The target was a Novel toxin 10 domain-containing protein from Pseudomonadota.

Target sequence: MTKSELPSTLVRVVTGDVDLTTLGAPGAIDFFVTTPESIVEMNSLEISKALAIPESSTGYTIIEFSAPKSGIASPVFRSNPGFVGKGITAGGASEFVIPNQPIPLGAIIRKVR

Starting minibinder: MSEKEKKKYRKIFLKFAKEQLKLNKGKVTAKDVVERFWNYNPIVDFKKLEKELIKDFDKLVKLIQ

Predicted starting complex, target first:
């Protein structure tokens, strides 16, 4: 079984003024994630460009957690205003879809402005 | 969700939608933009707002053509 292309760590990004009890939106089946490498040492402007989303005046909340062993999919035809194929946004960030779930124990939560 | 909160998110959505249209040179659907907006702005009662956002997007597309 080949798993060399699957990330071991995922990052959930949301606008800075949203409180979550689950990784995805309440009631959502799944949600979008990126990888730590895709946003490493970026400020909020750089993150907005990497994820192909508009700037947030409240910055972003970043939730870093261990990738699940299965259920990681490509958002190829979903929310693809900035998607150029193989799970990469127009800004060059990796983007995946995983099933909604509670915020995992041990997740690291940080804020970026 | 209050009407004040709906108004707030509709304004944020319009800014988001304009940037998504510019990024994709107009080659984007209302459904995809609204879904991406919800993903990054995961508010609790989004379903109550979804239809209005789709209408807002469609109006925006007509205005900028």
């Amino acid at each position: 079984m080949t798993k060399s292309e699957l990330p071991s760590t995922l990052v959930r990004v949301v606008t800075g003024d949203v409180d979550l009890t689950t990784l995805g939106a309440p009631g959502a089946i799944d949600f979008f994630v990126t990888t730590p490498e895709s946003i490493v040492e970026m400020n909020s402007l750089e993150i907005s460009k990497a994820l192909a989303i508009p700037e947030s005046s409240t910055g972003y909340t970043i939730i870093e957690f261990s990738a699940p062993k299965s259920g990681i999919a490509s958002p190829v035809f979903r929310s693809n205003p900035g998607f150029v194929g193989k799970g990469i946004t127009a800004g060059g960030a990796s983007e995946f879809v995983i099933p909604n779930q509670p915020i995992p124990l041990g997740a690291i939560i940080r804020k970026v402005r | 969700m209050s009407e004040k909160e709906k108004k707030k998110y509709r304004k944020i959505f319009l800014k988001f939608a304009k940037e998504q249209l510019k990024l994709n040179k107009g080659k984007v659907t209302a459904k995809d933009v609204v879904e991406r907006f919800w993903n990054y702005n995961p508010i609790v009662d989004f379903k109550k707002l979804e239809k209005e956002l789709i209408k807002d997007f469609d109006k925006l597309v007509k205005l900028i053509q």

All structures, and every verdict on whether binding rose, fell or held steady, were computed rather than measured.

The first mutant combined F16L and N39F. Binder Phe16, in helix 1, had rested on target Ile53 and Pro54, while Asn39, in helix 2, had hydrogen-bonded to target Arg12 and Phe32. The pair was predicted to be beneficial and became the working design. Leu16 kept only Pro54. Phe39 retained the backbone bond to Arg12 and lay against target Asp30, Phe31, Phe32 and Arg78, so broader packing may have offset the lost side-chain bonds.

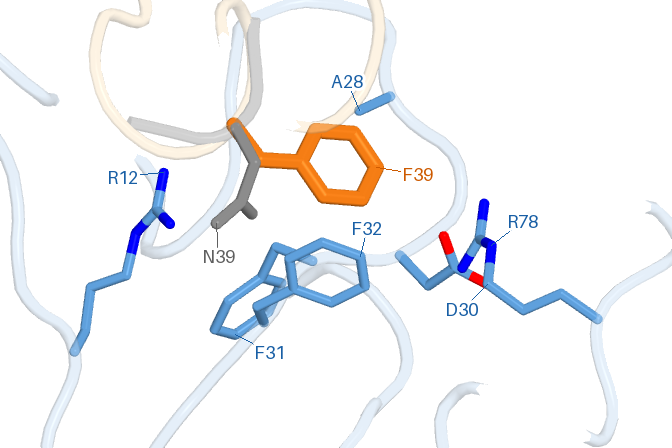
N39F beside target Arg12, Asp30, Phe31, Phe32 and Arg78, with the old side chain gray, the new one orange and target residues blue. Throughout, dashed lines are the polar contacts of just the one model drawn; the description keeps to bonds found in a majority of the models.

D32L and Y40H both altered helix 2. Binder Asp32 had no stable partner, whereas Tyr40 packed against target Val13, Phe32 and Ile53 and hydrogen-bonded to Thr15 and Glu95. The predicted effect was strongly negative, and no reliable pose emerged. Histidine, shorter and more polar, may have filled the tyrosine's site poorly.

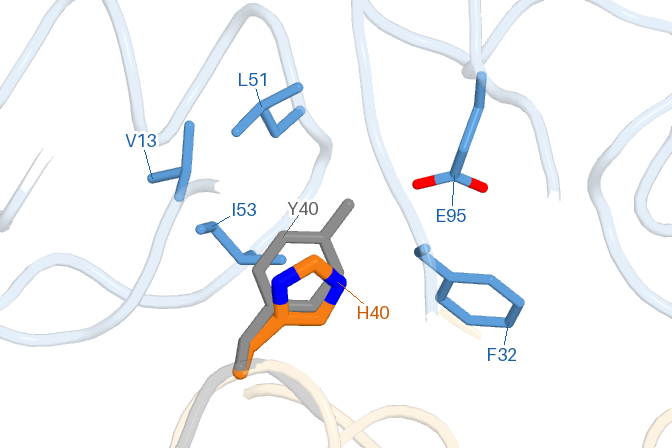
Y40H, overlaid on the earlier pose, with target Val13, Phe32, Ile53 and Glu95.

Next came N24Y, D32H and F39N. Binder Asn24 grazed target Phe83, Asp32 was free, and Phe39 covered target residues 30–32 and Arg78. This mutant was a poorer predicted binder. Tyr24 reached target Val76, His32 met Phe32 and Pro75, and Asn39 regained its bond to Phe32 but left Asp30 and Arg78. These exchanges did not single out a cause.

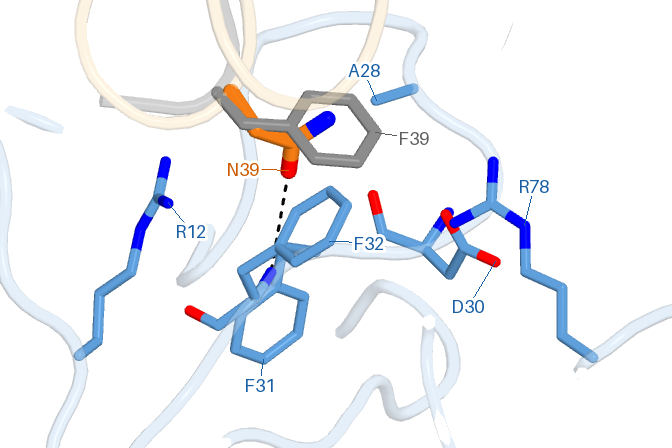
F39N with target Arg12, Asp30, Phe31, Phe32 and Arg78.

I12R replaced a helix 1 residue touching target Pro54. Its companion, R36Y, replaced a helix 2 arginine that lay on target Phe32, hydrogen-bonded to the Leu51 backbone and formed a salt bridge with Glu95. Together they were expected to reduce affinity sharply. The complex could not be modelled confidently, perhaps because one replacement put charge on a nonpolar contact and the other removed a charge pair.

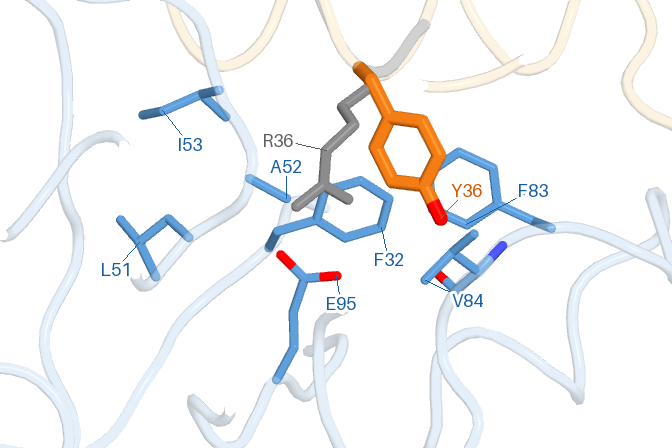
R36Y, overlaid on the earlier pose, near target Phe32, Leu51 and Glu95.

L23M and I43R changed binder Leu23, which sat on target Ala90 from helix 1, and the loop residue Ile43, which brushed target Val18. They were predicted to be highly deleterious, leaving the binder's placement uncertain. An arginine beside nonpolar Val18 was one possible cause.

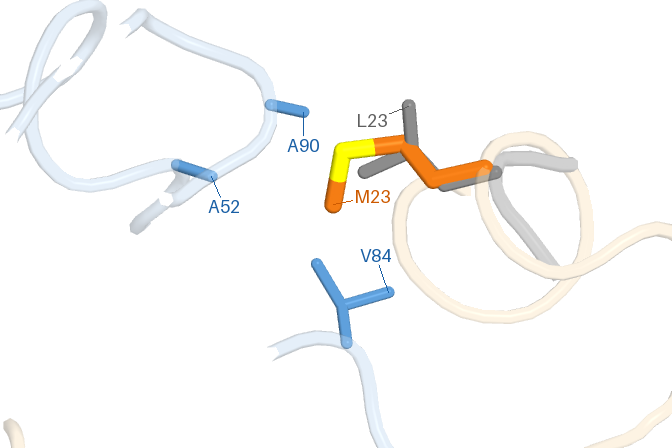
L23M, overlaid on the earlier pose, near target Ala52, Val84 and Ala90.

Another mutant paired L23V, at the same Ala90 contact, with P42M. Binder Pro42 nestled among target Val14, Val18, Leu20 and Ala25. The result was a much poorer predicted binder without a dependable pose. Proline's compact ring probably both fitted this hydrophobic patch and stiffened the binder's loop, which flexible methionine could not do.

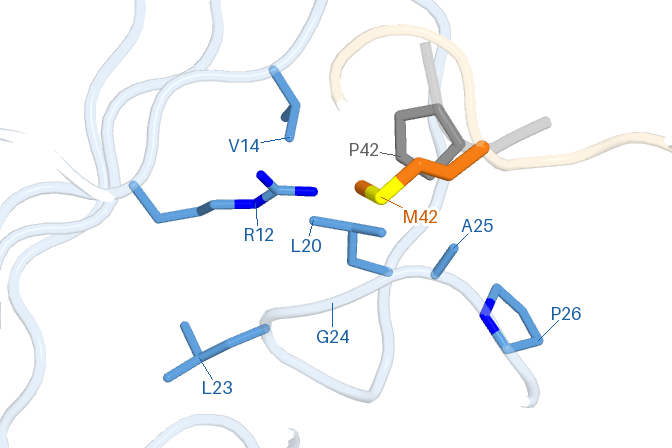
P42M with target Val14, Leu20, Ala25 and Pro26.

Y9M, L23Y and P42I altered the same two sites along with binder Tyr9, a helix 1 residue hydrogen-bonded to target Asp17. The predicted effect was severely negative, with no trustworthy complex. Methionine lacked the hydroxyl for that bond, and branched isoleucine may have been a poor substitute for proline.

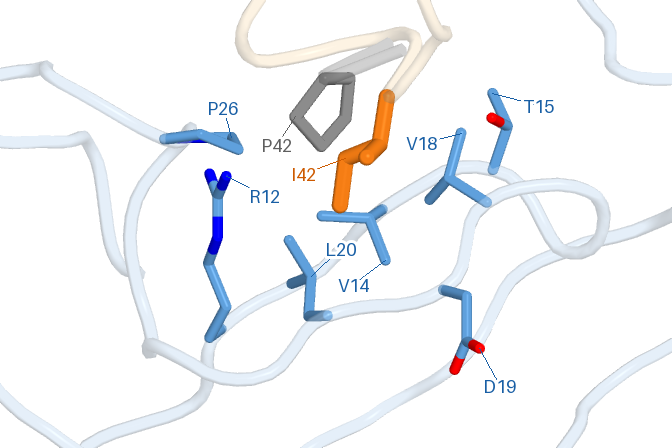
P42I, overlaid on the earlier pose, with target Val14, Val18 and Leu20.

E35W and R36M replaced helix 2 neighbors that formed salt bridges with target Arg78 and Glu95, respectively. Affinity was expected to fall steeply, and no convincing pose was found. Two uncharged side chains presumably left those target charges without partners.

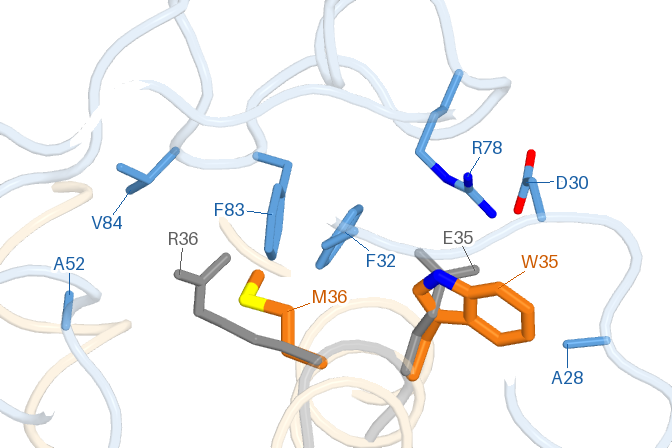
E35W and R36M, overlaid on the earlier pose, near target Phe32, Ala52 and Arg78.

L16V shortened the binder side chain on target Pro54, and E35M replaced the partner of target Arg78. This combination was predicted to be very deleterious and gave no reliable structure. The salt bridge could no longer form, and valine, which suits helices less well than leucine, may also have fallen short of Pro54.

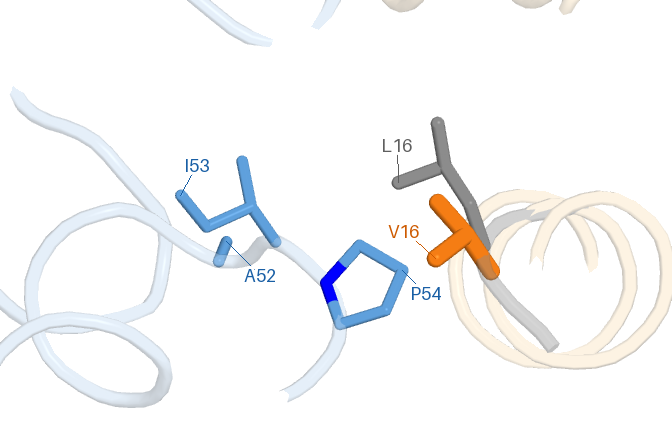
L16V, overlaid on the earlier pose, beside target Ala52, Ile53 and Pro54.

L16M revisited the Pro54 contact, together with K27N at a binder loop position lacking a steady partner. The predicted effect was negative. Met16 still touched target Pro54, Asn27 stayed free, and binder Arg36 gained contact with target Gly82, so the contacts offered no clear explanation.

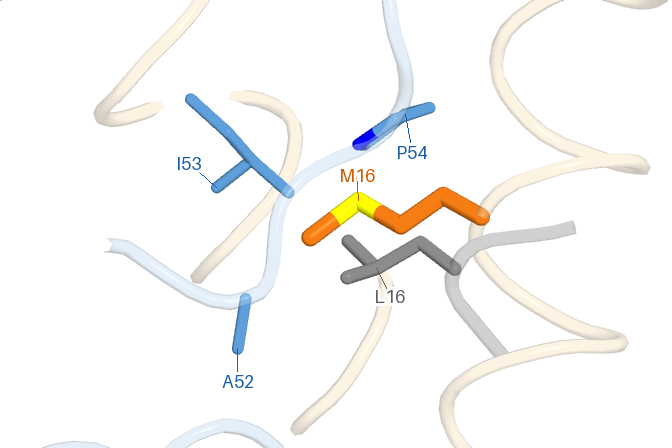
L16M beside target Ala52, Ile53 and Pro54.

K8L, Q20E and R36Y were then combined. In helix 1, Lys8 paired with target Asp17 and Gln20 skimmed target Ala52, while Arg36 in helix 2 paired with Glu95. The mutant was expected to reduce affinity greatly, and its pose was unresolved. Removing two positive charges and adding a negative one probably suited these acidic partners badly.

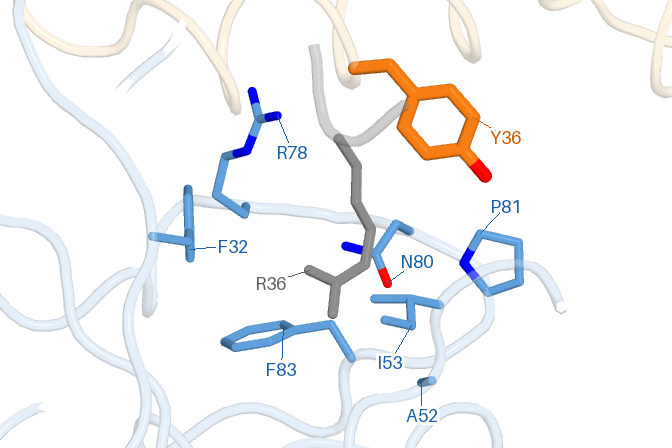
R36Y with target Phe32, Ala52, Ile53 and Arg78.

L16F, D32H and V44E changed binder Leu16, on target Pro54, and two residues without lasting contacts, Asp32 and the loop's Val44. The set was expected to enhance affinity and became the working design. Phe16 again covered target Ile53 and Pro54, His32 packed against target Pro81, and Glu44 remained free. Binder Phe37 replaced Ile12 on Pro54, and Lys15 formed a salt bridge with target Glu55. Fuller coverage of this target loop may have helped, though no replacement was tested alone.

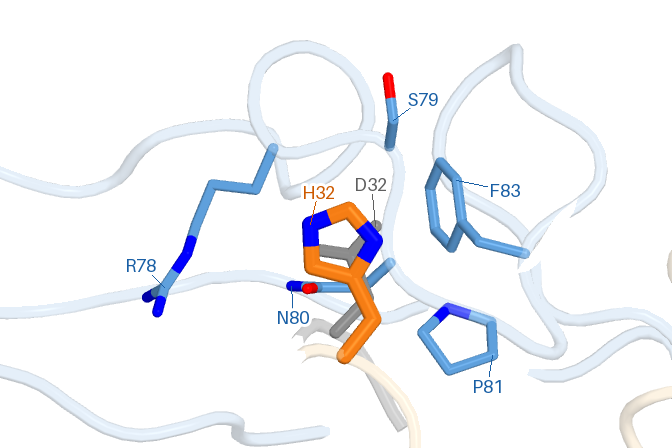
D32H near target Arg78, Ser79 and Pro81.

E35N, F37I and F39W all fell in helix 2, where Glu35 paired with target Arg78, Phe37 touched Pro54, and Phe39 lay on target residues 30–32. The predicted effect was strongly negative, and the binder could not be placed with confidence. The missing charge, a smaller side chain at 37 or crowding by tryptophan could each have contributed.

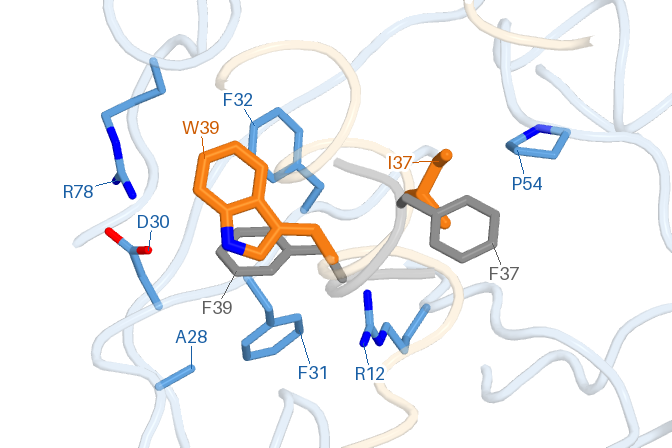
F39W and F37I with target Asp30, Phe31, Phe32 and Pro54.

N24Y was next paired with R36Y. Binder Asn24 touched target Pro81, as did Arg36, which also bonded to the Leu51 and Ala52 backbone and to Glu95. This was a far poorer predicted binder. Tyr24 moved to target Ala90. Tyr36 hydrogen-bonded to Leu51 and Glu95, but binder Phe39 lost target Asp30 and Phe31, and Gln20 lost its bond to target Gly82. A neutral hydrogen bond apparently could not replace the salt bridge.

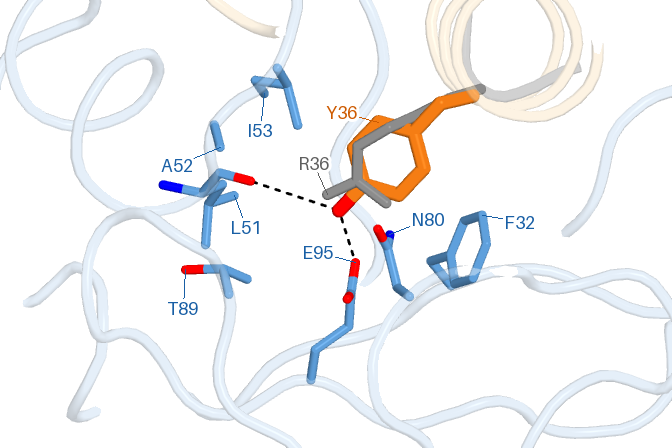
R36Y with target Phe32, Leu51, Ile53 and Glu95.

F39N and N41V replaced the binder phenylalanine on target residues 30–32 and a loop asparagine that only grazed target Thr15 and Pro54. They were predicted to be beneficial and were carried into the working design. Asn39 restored hydrogen bonds to target Arg12 and Phe32, Val41 packed on Pro54, and binder Tyr9 regained target Asp17. Because F39N had also appeared in a poorer mutant, the gain may have depended on valine's nonpolar contact or on the surrounding sequence.

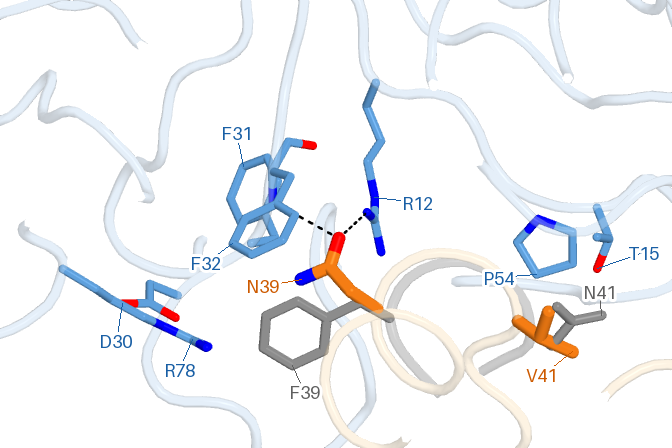
F39N and N41V with target Arg12, Phe31, Phe32 and Pro54.

L23M, Y40F and V41L altered the binder's contacts with target Ala90, the site around Glu95, and Pro54, respectively. The mutant was expected to reduce affinity. Met23 added target Ala52, but Phe40 lost Val13 and, lacking a hydroxyl, the bond to Glu95. Leu41 shifted from Pro54 to Thr15, and binder Tyr9 released Asp17. These losses plausibly outweighed the added packing.

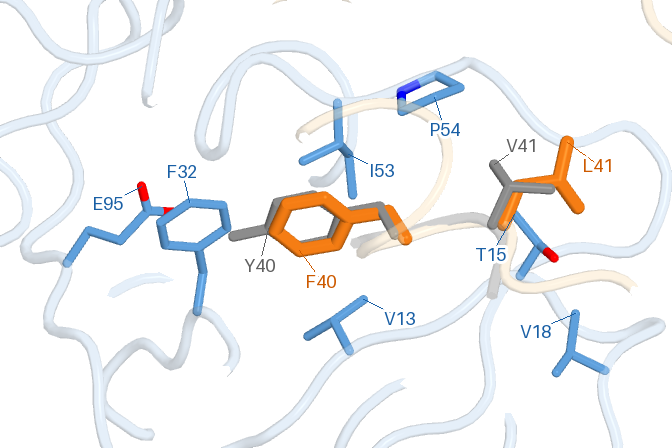
Y40F and V41L with target Val13, Thr15, Pro54 and Glu95.

The best design overall was therefore the one produced by F39N and N41V. It differed from the start only by D32H, N41V and V44E, yet was a far better predicted binder, with a confidently modelled interface.

Final sequence: MSEKEKKKYRKIFLKFAKEQLKLNKGKVTAKHVVERFWNYVPIEDFKKLEKELIKDFDKLVKLIQ

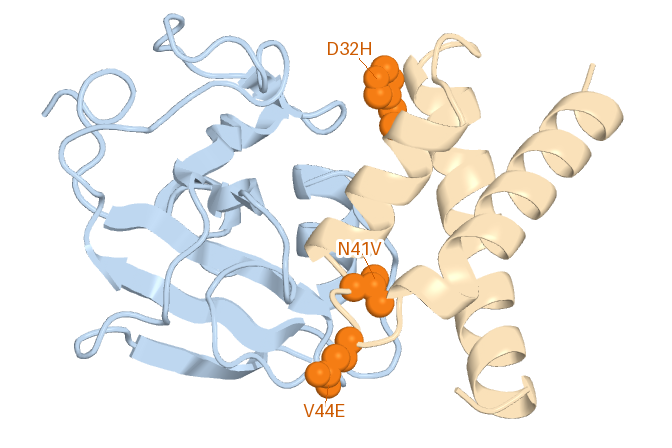
The final complex, with the target pale blue, the binder pale orange and side chains that differ from the start as orange spheres.

The predictions favored an interface centered on helix 2 and the following loop. Binder position 40 called for tyrosine, with its ring on target Val13, Phe32 and Ile53 and its hydroxyl at Glu95. Arg36 and Glu35 supplied charges opposite target Glu95 and Arg78, and Pro42 fitted the hydrophobic patch around target Val14 and Leu20. Position 39 accepted either hydrogen-bonding asparagine or packing phenylalanine, depending on context.

Target Pro54 was best served by nonpolar partners, namely binder Phe16, Phe37 and Val41. Binder Trp38 covered target Ala25 and Ala28, and Leu23 covered Ala90, while Lys8, Tyr9 and Lys15 complemented target Asp17 and Glu55. The predictions argued against neutralizing Glu35 or Arg36 and against replacing Leu23, Tyr40 or Pro42, although each of those changes was tested only alongside others.